User: The target is the DUF3846 domain-containing protein from Oscillospiraceae.

Target sequence: MKAVYKEPGKAARIVEIENSLQALQEAVGGYIETVTAFSDAAILCNEEGGLQGMPYNCTVIGVDFVGPVLAVGVDGCEMCGLSDEAADLLQRMLEGKA

Starting binder: VSLKKYRRRNFFFFFLDAFDQYFEQNNEAFYIFQEFRDELRRAIDDDDIEEVRRVFEIIYSRLEDFLDDELKERIELYEEAIVFFIESRRRR

Predicted structure:
């Protein structure tokens, strides 16, 4: 599925990722916490990232993220691929001018 | 993968709070934003994109002397994100 992946110190990039719990957990480096971005998109991060001492990554409209993050689409209660428009916008938001 | 297992937070409140936090370091800009905060919240709650854009036009005009190019670009991205958020709700 289409997603946006942002690692600390690296540019945000549009990627294809398997829609599986294992792939998503590996991407964020642990158990997943979600922050709803839009009605059809969320940002995934490591729920214990702060406790694990993960480095600062990015700030998205006042929300600080540590460790790698992955933006994905949402359809009802299910994760899905991002639309092209959502991916472009989220890529710009994750790159933010902090 | 199902979202039912995961903590979900309403990003909408983050938009408004982030905007407040961003301006807290500039007293004049903070007070100008507070004048329009309730108008912006109502426009977002009403899914009124035209009103959101109108409020942002007033904010840009009133904050003109406090905005460098980088700050203006961030606020414009914020406006675009809010409009996209409203559009995503209307498409459901």
């Amino acid at each position: 599925m289409k997603a946006v992946y942002k690692e600390p110190g690296k540019a945000a990039r549009i990627v294809e990722i398997e829609n599986s719990l294992q792939a998503l957990q590996e991407a964020v480096g642990g158990y997943i916490e979600t922050v709803t971005a839009f009605s059809d998109a969320a940002i995934l991060c490591n729920e214990e990232g702060g406790l694990q001492g993960m480095p600062y990554n990015c700030t998205v409209i006042g929300v600080d993220f540590v460790g790698p993050v992955l933006a994905v689409g949402v359809d009802g209660c299910e994760m899905c691929g991002l639309s092209d428009e959502a991916a472009d916008l989220l890529q710009r938001m994750l790159e933010g001018k902090a | 993968v199902s979202l039912k297992k995961y903590r979900r937070r309403n990003f909408f409140f983050f938009f408004l709070d982030a905007f407040d936090q961003y301006f807290e370091q500039n007293n004049e800009a903070f007070y100008i934003f507070q004048e329009f905060r309730d108008e912006l919240r109502r426009a977002i709650d009403d899914d009124d994109i035209e009103e959101v854009r109108r409020v942002f036009e007033i904010i840009y005009s009133r904050l003109e002397d406090f905005l460098d190019d980088e700050l203006k670009e961030r606020i414009e991205l914020y406006e675009e994100a809010i409009v996209f958020f409203i559009e995503s709700r209307r498409r459901r």

All structures and binding effects here are computed, and none are measured.

Is the binder mutant Phe15→His predicted to bind more strongly than the start?

Reply: No, it appears to bind more weakly. Phe15, in the binder's first helix, rests against the target's Ile61, and with histidine no reliable pose emerges. A polar ring may suit that greasy neighbor poorly. The start remains the running best.

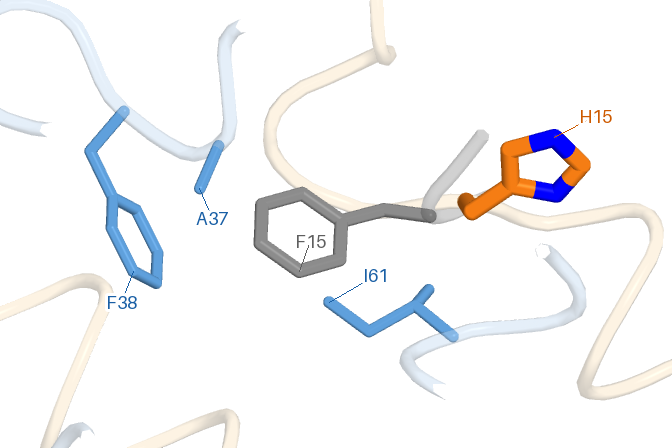
Phe15→His near the target's Phe38 and Ile61, with the old side chain gray, the new one orange and target residues blue. Here and below, any dashes link polar atoms that lie close in one sampled model; a bond that most other predictions lack is treated as absent in the text.

User: Is binding impaired by Glu73→Ala?

Reply: No, it is predicted to be preserved. Glu73, in the binder's fourth helix, has no steady partner, and alanine only grazes the target's Ala98. Contacts elsewhere come and go without a net benefit, so the running best stays.

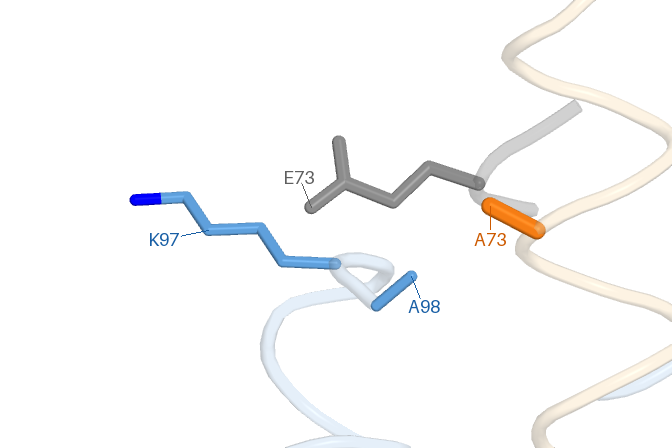
Glu73→Ala beside the target's Lys97 and Ala98.

User: I'm thinking about Phe85→Leu. Worth it?

Reply: Probably, yes. A gain in binding is predicted. Both side chains sit in the fourth helix against the target's Phe38, so leucine may simply fit more easily. Elsewhere, binder Arg9 gains a backbone hydrogen bond to target Thr34, while binder Tyr6 trades Thr34 for Leu21. Leu85 joins the running best.

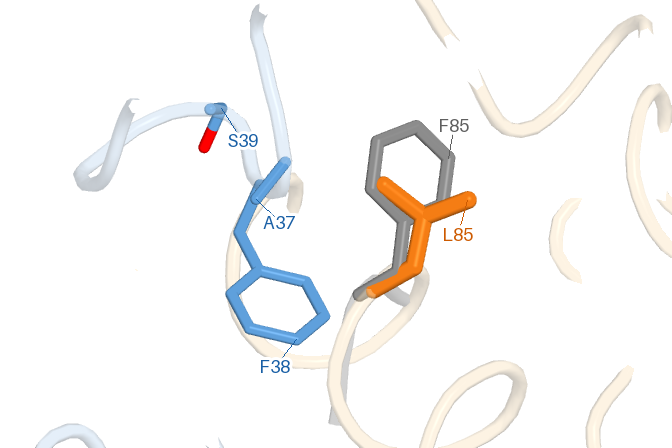
Phe85→Leu next to the target's Ala37, Phe38 and Ser39.

User: Is binding diminished in the Phe84→Leu mutant?

Reply: Yes, the predicted loss is large. Phe84 reaches from the fourth helix to the target's Phe38, Glu85, Ala86 and Leu89, whereas the leucine mutant has no dependable pose. Hydrophobicity alone seems insufficient where a broad, flat ring covers the surface. Phe84 stays.

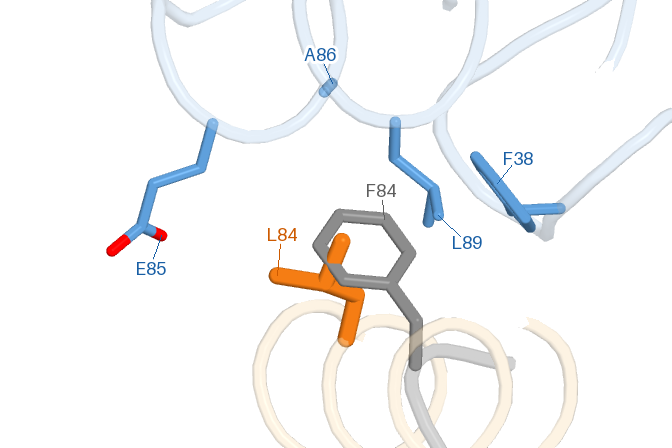
Phe84→Leu among the target's Phe38, Glu85, Ala86 and Leu89.

User: Choose one label for Leu85→Arg: beneficial, detrimental or neutral.

Reply: Detrimental, by prediction. Arginine still lies against the target's Phe38, but a charged side chain probably suits that ring less than leucine does. Binder Tyr6 also leaves target Leu21, and binder Arg9 loses a salt bridge to target Glu33. Leu85 is retained.

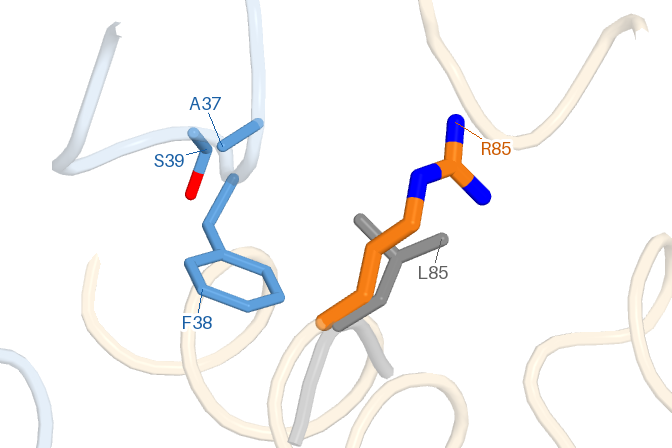
Leu85→Arg beside the target's Phe38 and Ser39.

User: Is Phe11→Arg predicted to bind more strongly?

Reply: No, it appears comparable. Phe11, in a binder loop, nestles among the target's Val35, Ala37, Ile43, Val60, Val63 and Met93, with a backbone hydrogen bond to Thr36. Arginine merely brushes Val35 and Thr36. The contacts don't explain why that costs so little. The running best is unchanged.

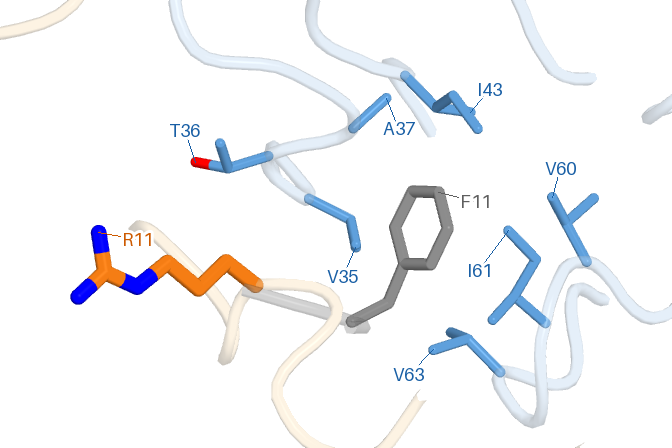
Phe11→Arg near the target's Val35, Thr36, Val60 and Val63.

User: Does Ala81→Ser impair binding?

Reply: Yes, severely in the prediction. Ala81, in the fourth helix, lightly touches the target's Phe38, Ile61, Leu89 and Met93, and serine leaves no convincing pose. A hydroxyl here would probably give up water without finding a hydrogen-bond partner. Alanine stays.

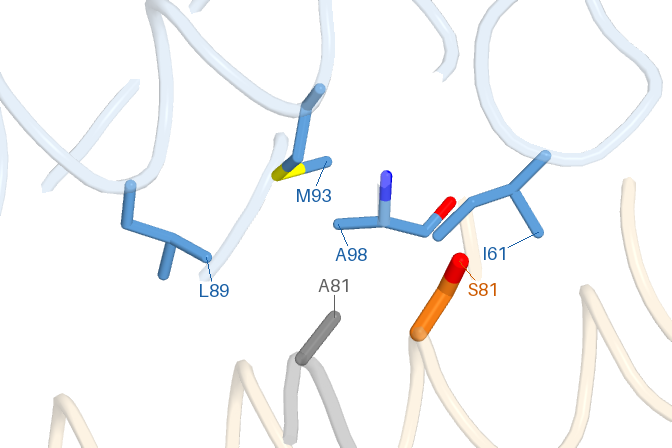
Ala81→Ser facing the target's Ile61, Leu89 and Met93.

User: Would Phe14→Lys/Phe84→Gln be worth making?

Reply: Probably not; binding is predicted to fall sharply. The first helix's Phe14 contacts target Val63, and Phe84 covers the patch around target Phe38 and Leu89. With both rings replaced by polar chains, no trustworthy pose remains. The result fits the earlier sensitivity at 84, but the two effects can't be separated, and neither replacement is kept.

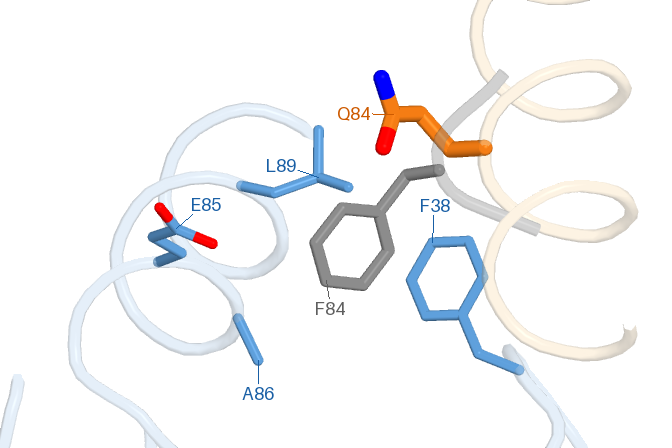
Phe84→Gln with the target's Phe38, Glu85, Ala86 and Leu89.

User: Is binding diminished by Arg9→His?

Reply: No, it is predicted to be undiminished. Arg9, in the binder's short strand, pairs its backbone with the target's Thr34 and Thr36 and forms a salt bridge with Glu33. Histidine instead leans on target Val35, which may offset those lost bonds. With no gain, Arg9 stays.

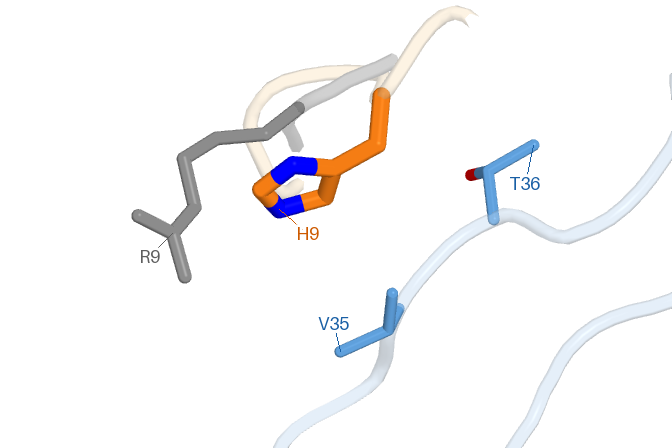
Arg9→His by the target's Val35 and Thr36, with the old binder overlaid on the new pose.

User: Which label fits Phe15→Thr/Glu73→Asp?

Reply: Neutral, as modelled. Binder position 15 loses target Ile61, position 73 loses a salt bridge seen here with target Lys97, and Phe11 loses its backbone bond to target Thr36. Binder Arg92 gains a salt bridge to target Asp75. Phe15 therefore seems dispensable in this pairing, so polarity alone may not explain histidine's cost. Neither replacement is adopted.

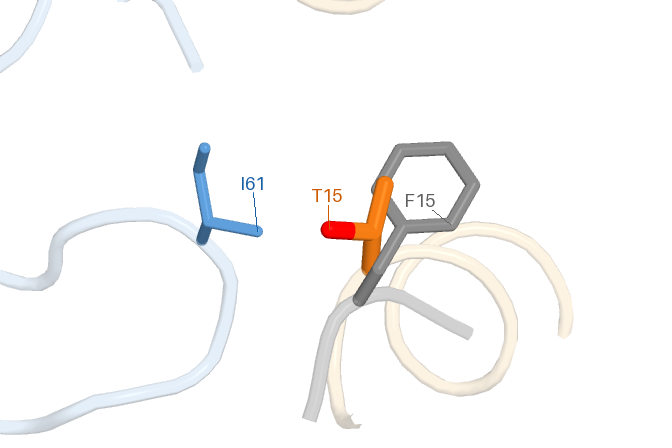
Phe15→Thr near the target's Ile61.

User: Is the Arg7→Asn mutant predicted to bind more strongly?

Reply: No, it looks comparable. Both loop residues hydrogen-bond to the target's Thr34 through their backbone, although asparagine drops the backbone-to-backbone bond. A contact made by the main chain plausibly depends little on the side chain. Arg7 remains.

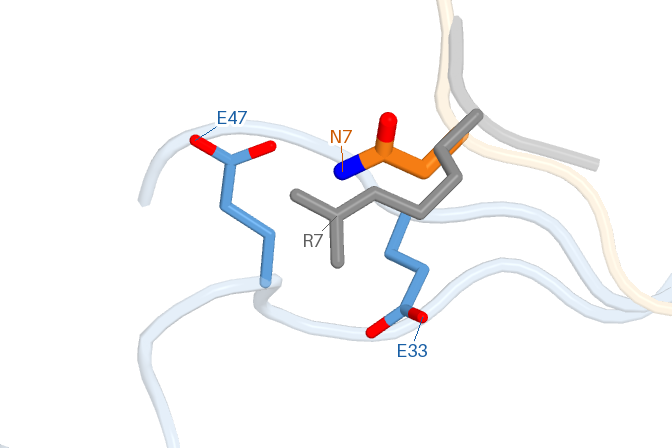
Arg7→Asn near the target's Glu33 and Glu47.

User: Is binding impaired by Phe84→Tyr?

Reply: Not at all; it is predicted to be enhanced. Tyrosine keeps the ring's contacts with the target's Phe38, Glu85, Ala86 and Leu89 and adds a hydrogen bond to Asp40. Its hydroxyl seems to reach a polar partner at the rim without sacrificing packing. Tyr84 enters the running best.

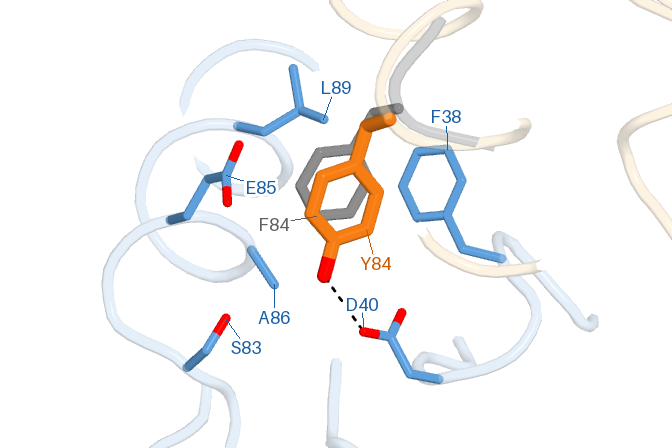
Phe84→Tyr among the target's Phe38, Asp40, Glu85 and Leu89.

User: I'm considering Ala81→Leu. Worth it?

Reply: Probably not, as weaker binding is expected. Alanine contacts target Met93, and leucine adds Phe38 and Leu89, but binder Leu77 loses its hold on Met93. The extra bulk may nudge the helix away. Together with serine's result, this suggests a site for something small and nonpolar, and Ala81 stays.

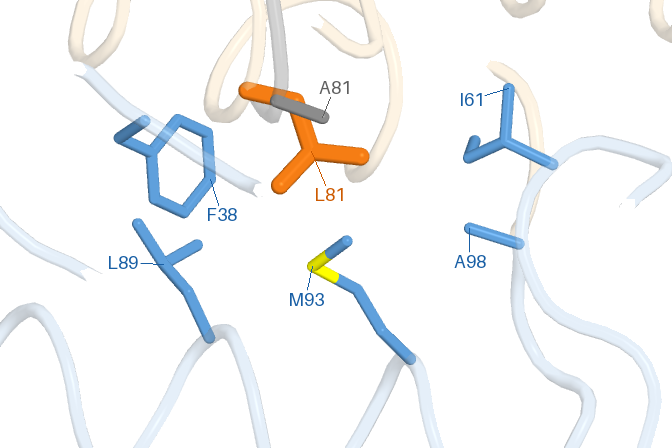
Ala81→Leu facing the target's Phe38, Leu89 and Met93.

User: Is binding diminished with Tyr78→Leu/Arg92→Gln?

Reply: No, it is predicted to improve. In the fourth helix, Leu78 touches target Ile61 more lightly than tyrosine does. At the binder's C-terminus, Gln92 settles against target Ser39, which arginine only skims. Neither replacement can be credited alone, and both pass into the running best.

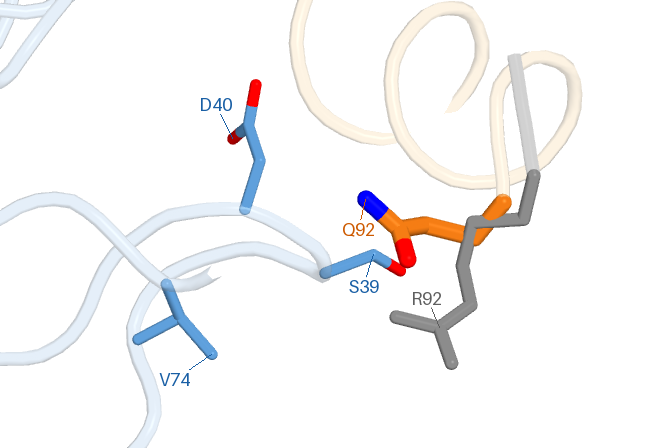
Arg92→Gln near the target's Ser39, Asp40 and Val74.

User: Is Lys5→Pro/Leu16→Pro beneficial, detrimental or neutral?

Reply: Neutral in the prediction. Neither binder position, 5 in a loop or 16 in the first helix, steadily contacts the target before or after. Proline can distort a helix, and neighboring Phe15 does lose target Ile61, with no apparent cost. The prolines are not kept.

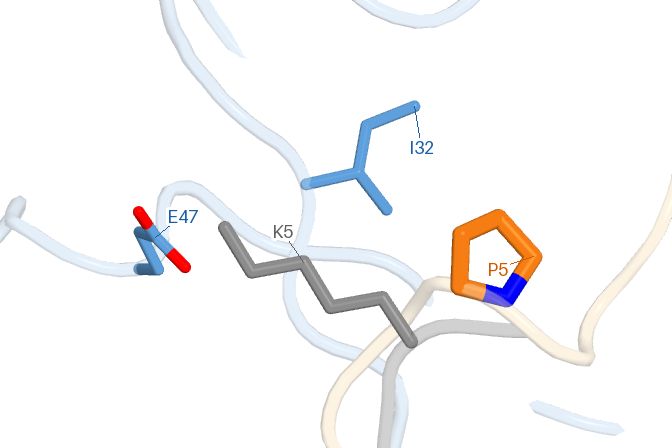
Lys5→Pro near the target's Ile32 and Glu47.

User: Is Leu3→Phe/Tyr84→Arg predicted to bind more strongly?

Reply: No, it appears to bind more weakly. In the binder's N-terminal loop, Phe3 keeps leucine's contacts with the target's Val74, Cys77 and Met79 and adds Glu78. Arg84 forms salt bridges with target Asp40 and Glu85 but loses Ala86. Charge pairing may not make up for the ring, though Phe3 could also contribute. The running best holds.

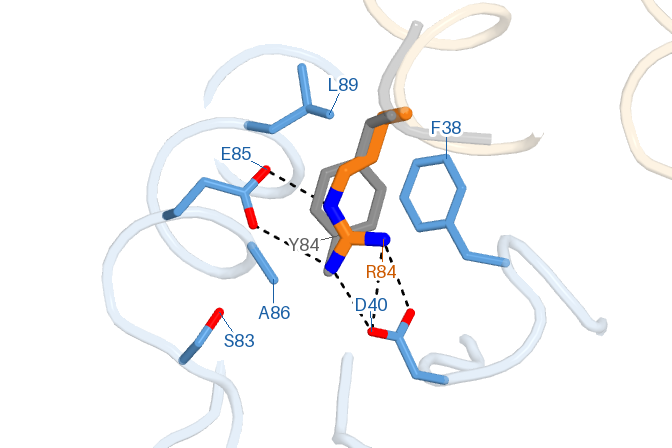
Tyr84→Arg among the target's Phe38, Asp40, Glu85 and Leu89.

User: Does Phe11→Leu/Ser88→Thr impair binding?

Reply: No, stronger binding is predicted. In the running best, Phe11 now only brushes target Thr36, whereas Leu11 bonds to that residue's backbone and tucks against Val35, Ala37, Val60 and Val63. In the fourth helix, Thr88 gives up serine's hydrogen bond to target Ser39, and binder Arg91 loses a salt bridge to target Asp40. Better seating at 11 is a plausible cause, but it isn't isolated. Both replacements carry forward.

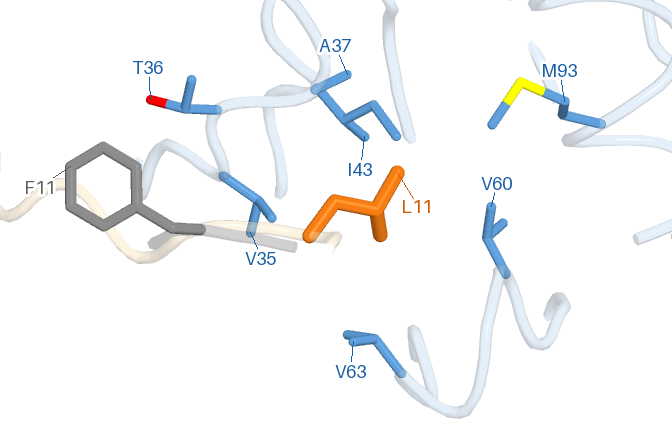
Phe11→Leu among the target's Val35, Ala37, Val60 and Val63.

User: And is Arg9→His/Arg89→Lys worth making?

Reply: Probably not; a drop in binding is predicted. His9 keeps the target's Val35 and Thr36 but loses the Glu33 salt bridge and the Thr34 backbone bond. Binder position 89, in the fourth helix, only grazes target Ser39 either way. His9 alone looked neutral earlier, so Lys89 or the changed background may matter. Neither is kept.

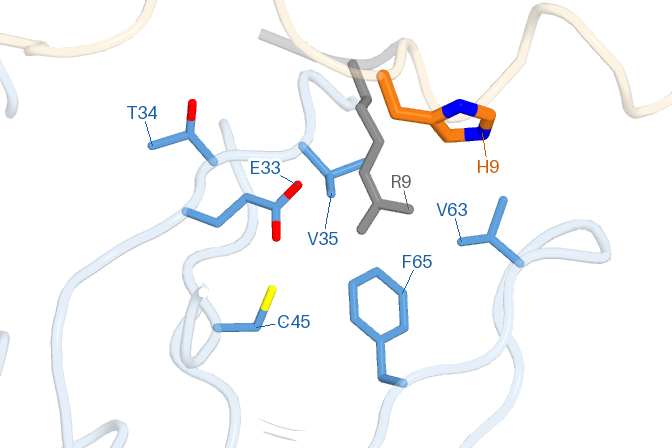
Arg9→His beside the target's Glu33, Thr34 and Val35.

User: Which design is best overall, and what does this target want?

Reply: The best carries Phe11→Leu/Tyr78→Leu/Phe84→Tyr/Phe85→Leu/Ser88→Thr/Arg92→Gln. It is predicted to bind far better than the start, with a confidently modelled interface.

Final sequence: VSLKKYRRRNLFFFFLDAFDQYFEQNNEAFYIFQEFRDELRRAIDDDDIEEVRRVFEIIYSRLEDFLDDELKERIELLEEAIVYLIETRRRQ

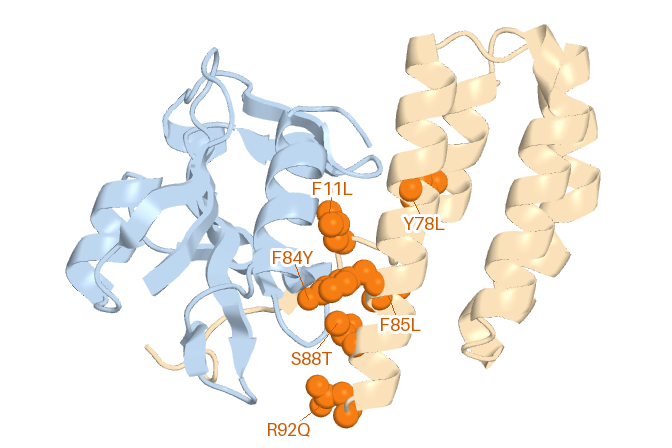
The final complex, with the target pale blue, the binder pale orange and side chains that differ from the start as orange spheres.

The predictions favor a binder whose fourth helix fits the nonpolar patch around the target's Phe38, Leu89 and Met93. Binder position 84 prefers an aromatic ring, ideally tyrosine reaching target Asp40. Position 81 prefers small, nonpolar alanine, and 85 prefers leucine to phenylalanine or arginine.

The binder's N-terminal stretch supplies the other main contacts. Val1 and Leu3 lie against target Met79, while positions 7, 9 and 11 hydrogen-bond through their backbones to target Thr34 or Thr36. Single replacements at those three positions are tolerated, though the best design has Arg9 paired with target Glu33 and Leu11 among the target's valines. Leu11 and Thr88 are supported only as a pair, as are Leu78 and Gln92.

The predictions argue against removing the ring at binder position 84, adding a hydroxyl or bulk at 81, placing arginine at 85 or putting histidine at 15. Extra contacts or salt bridges alone do not assure stronger predicted binding.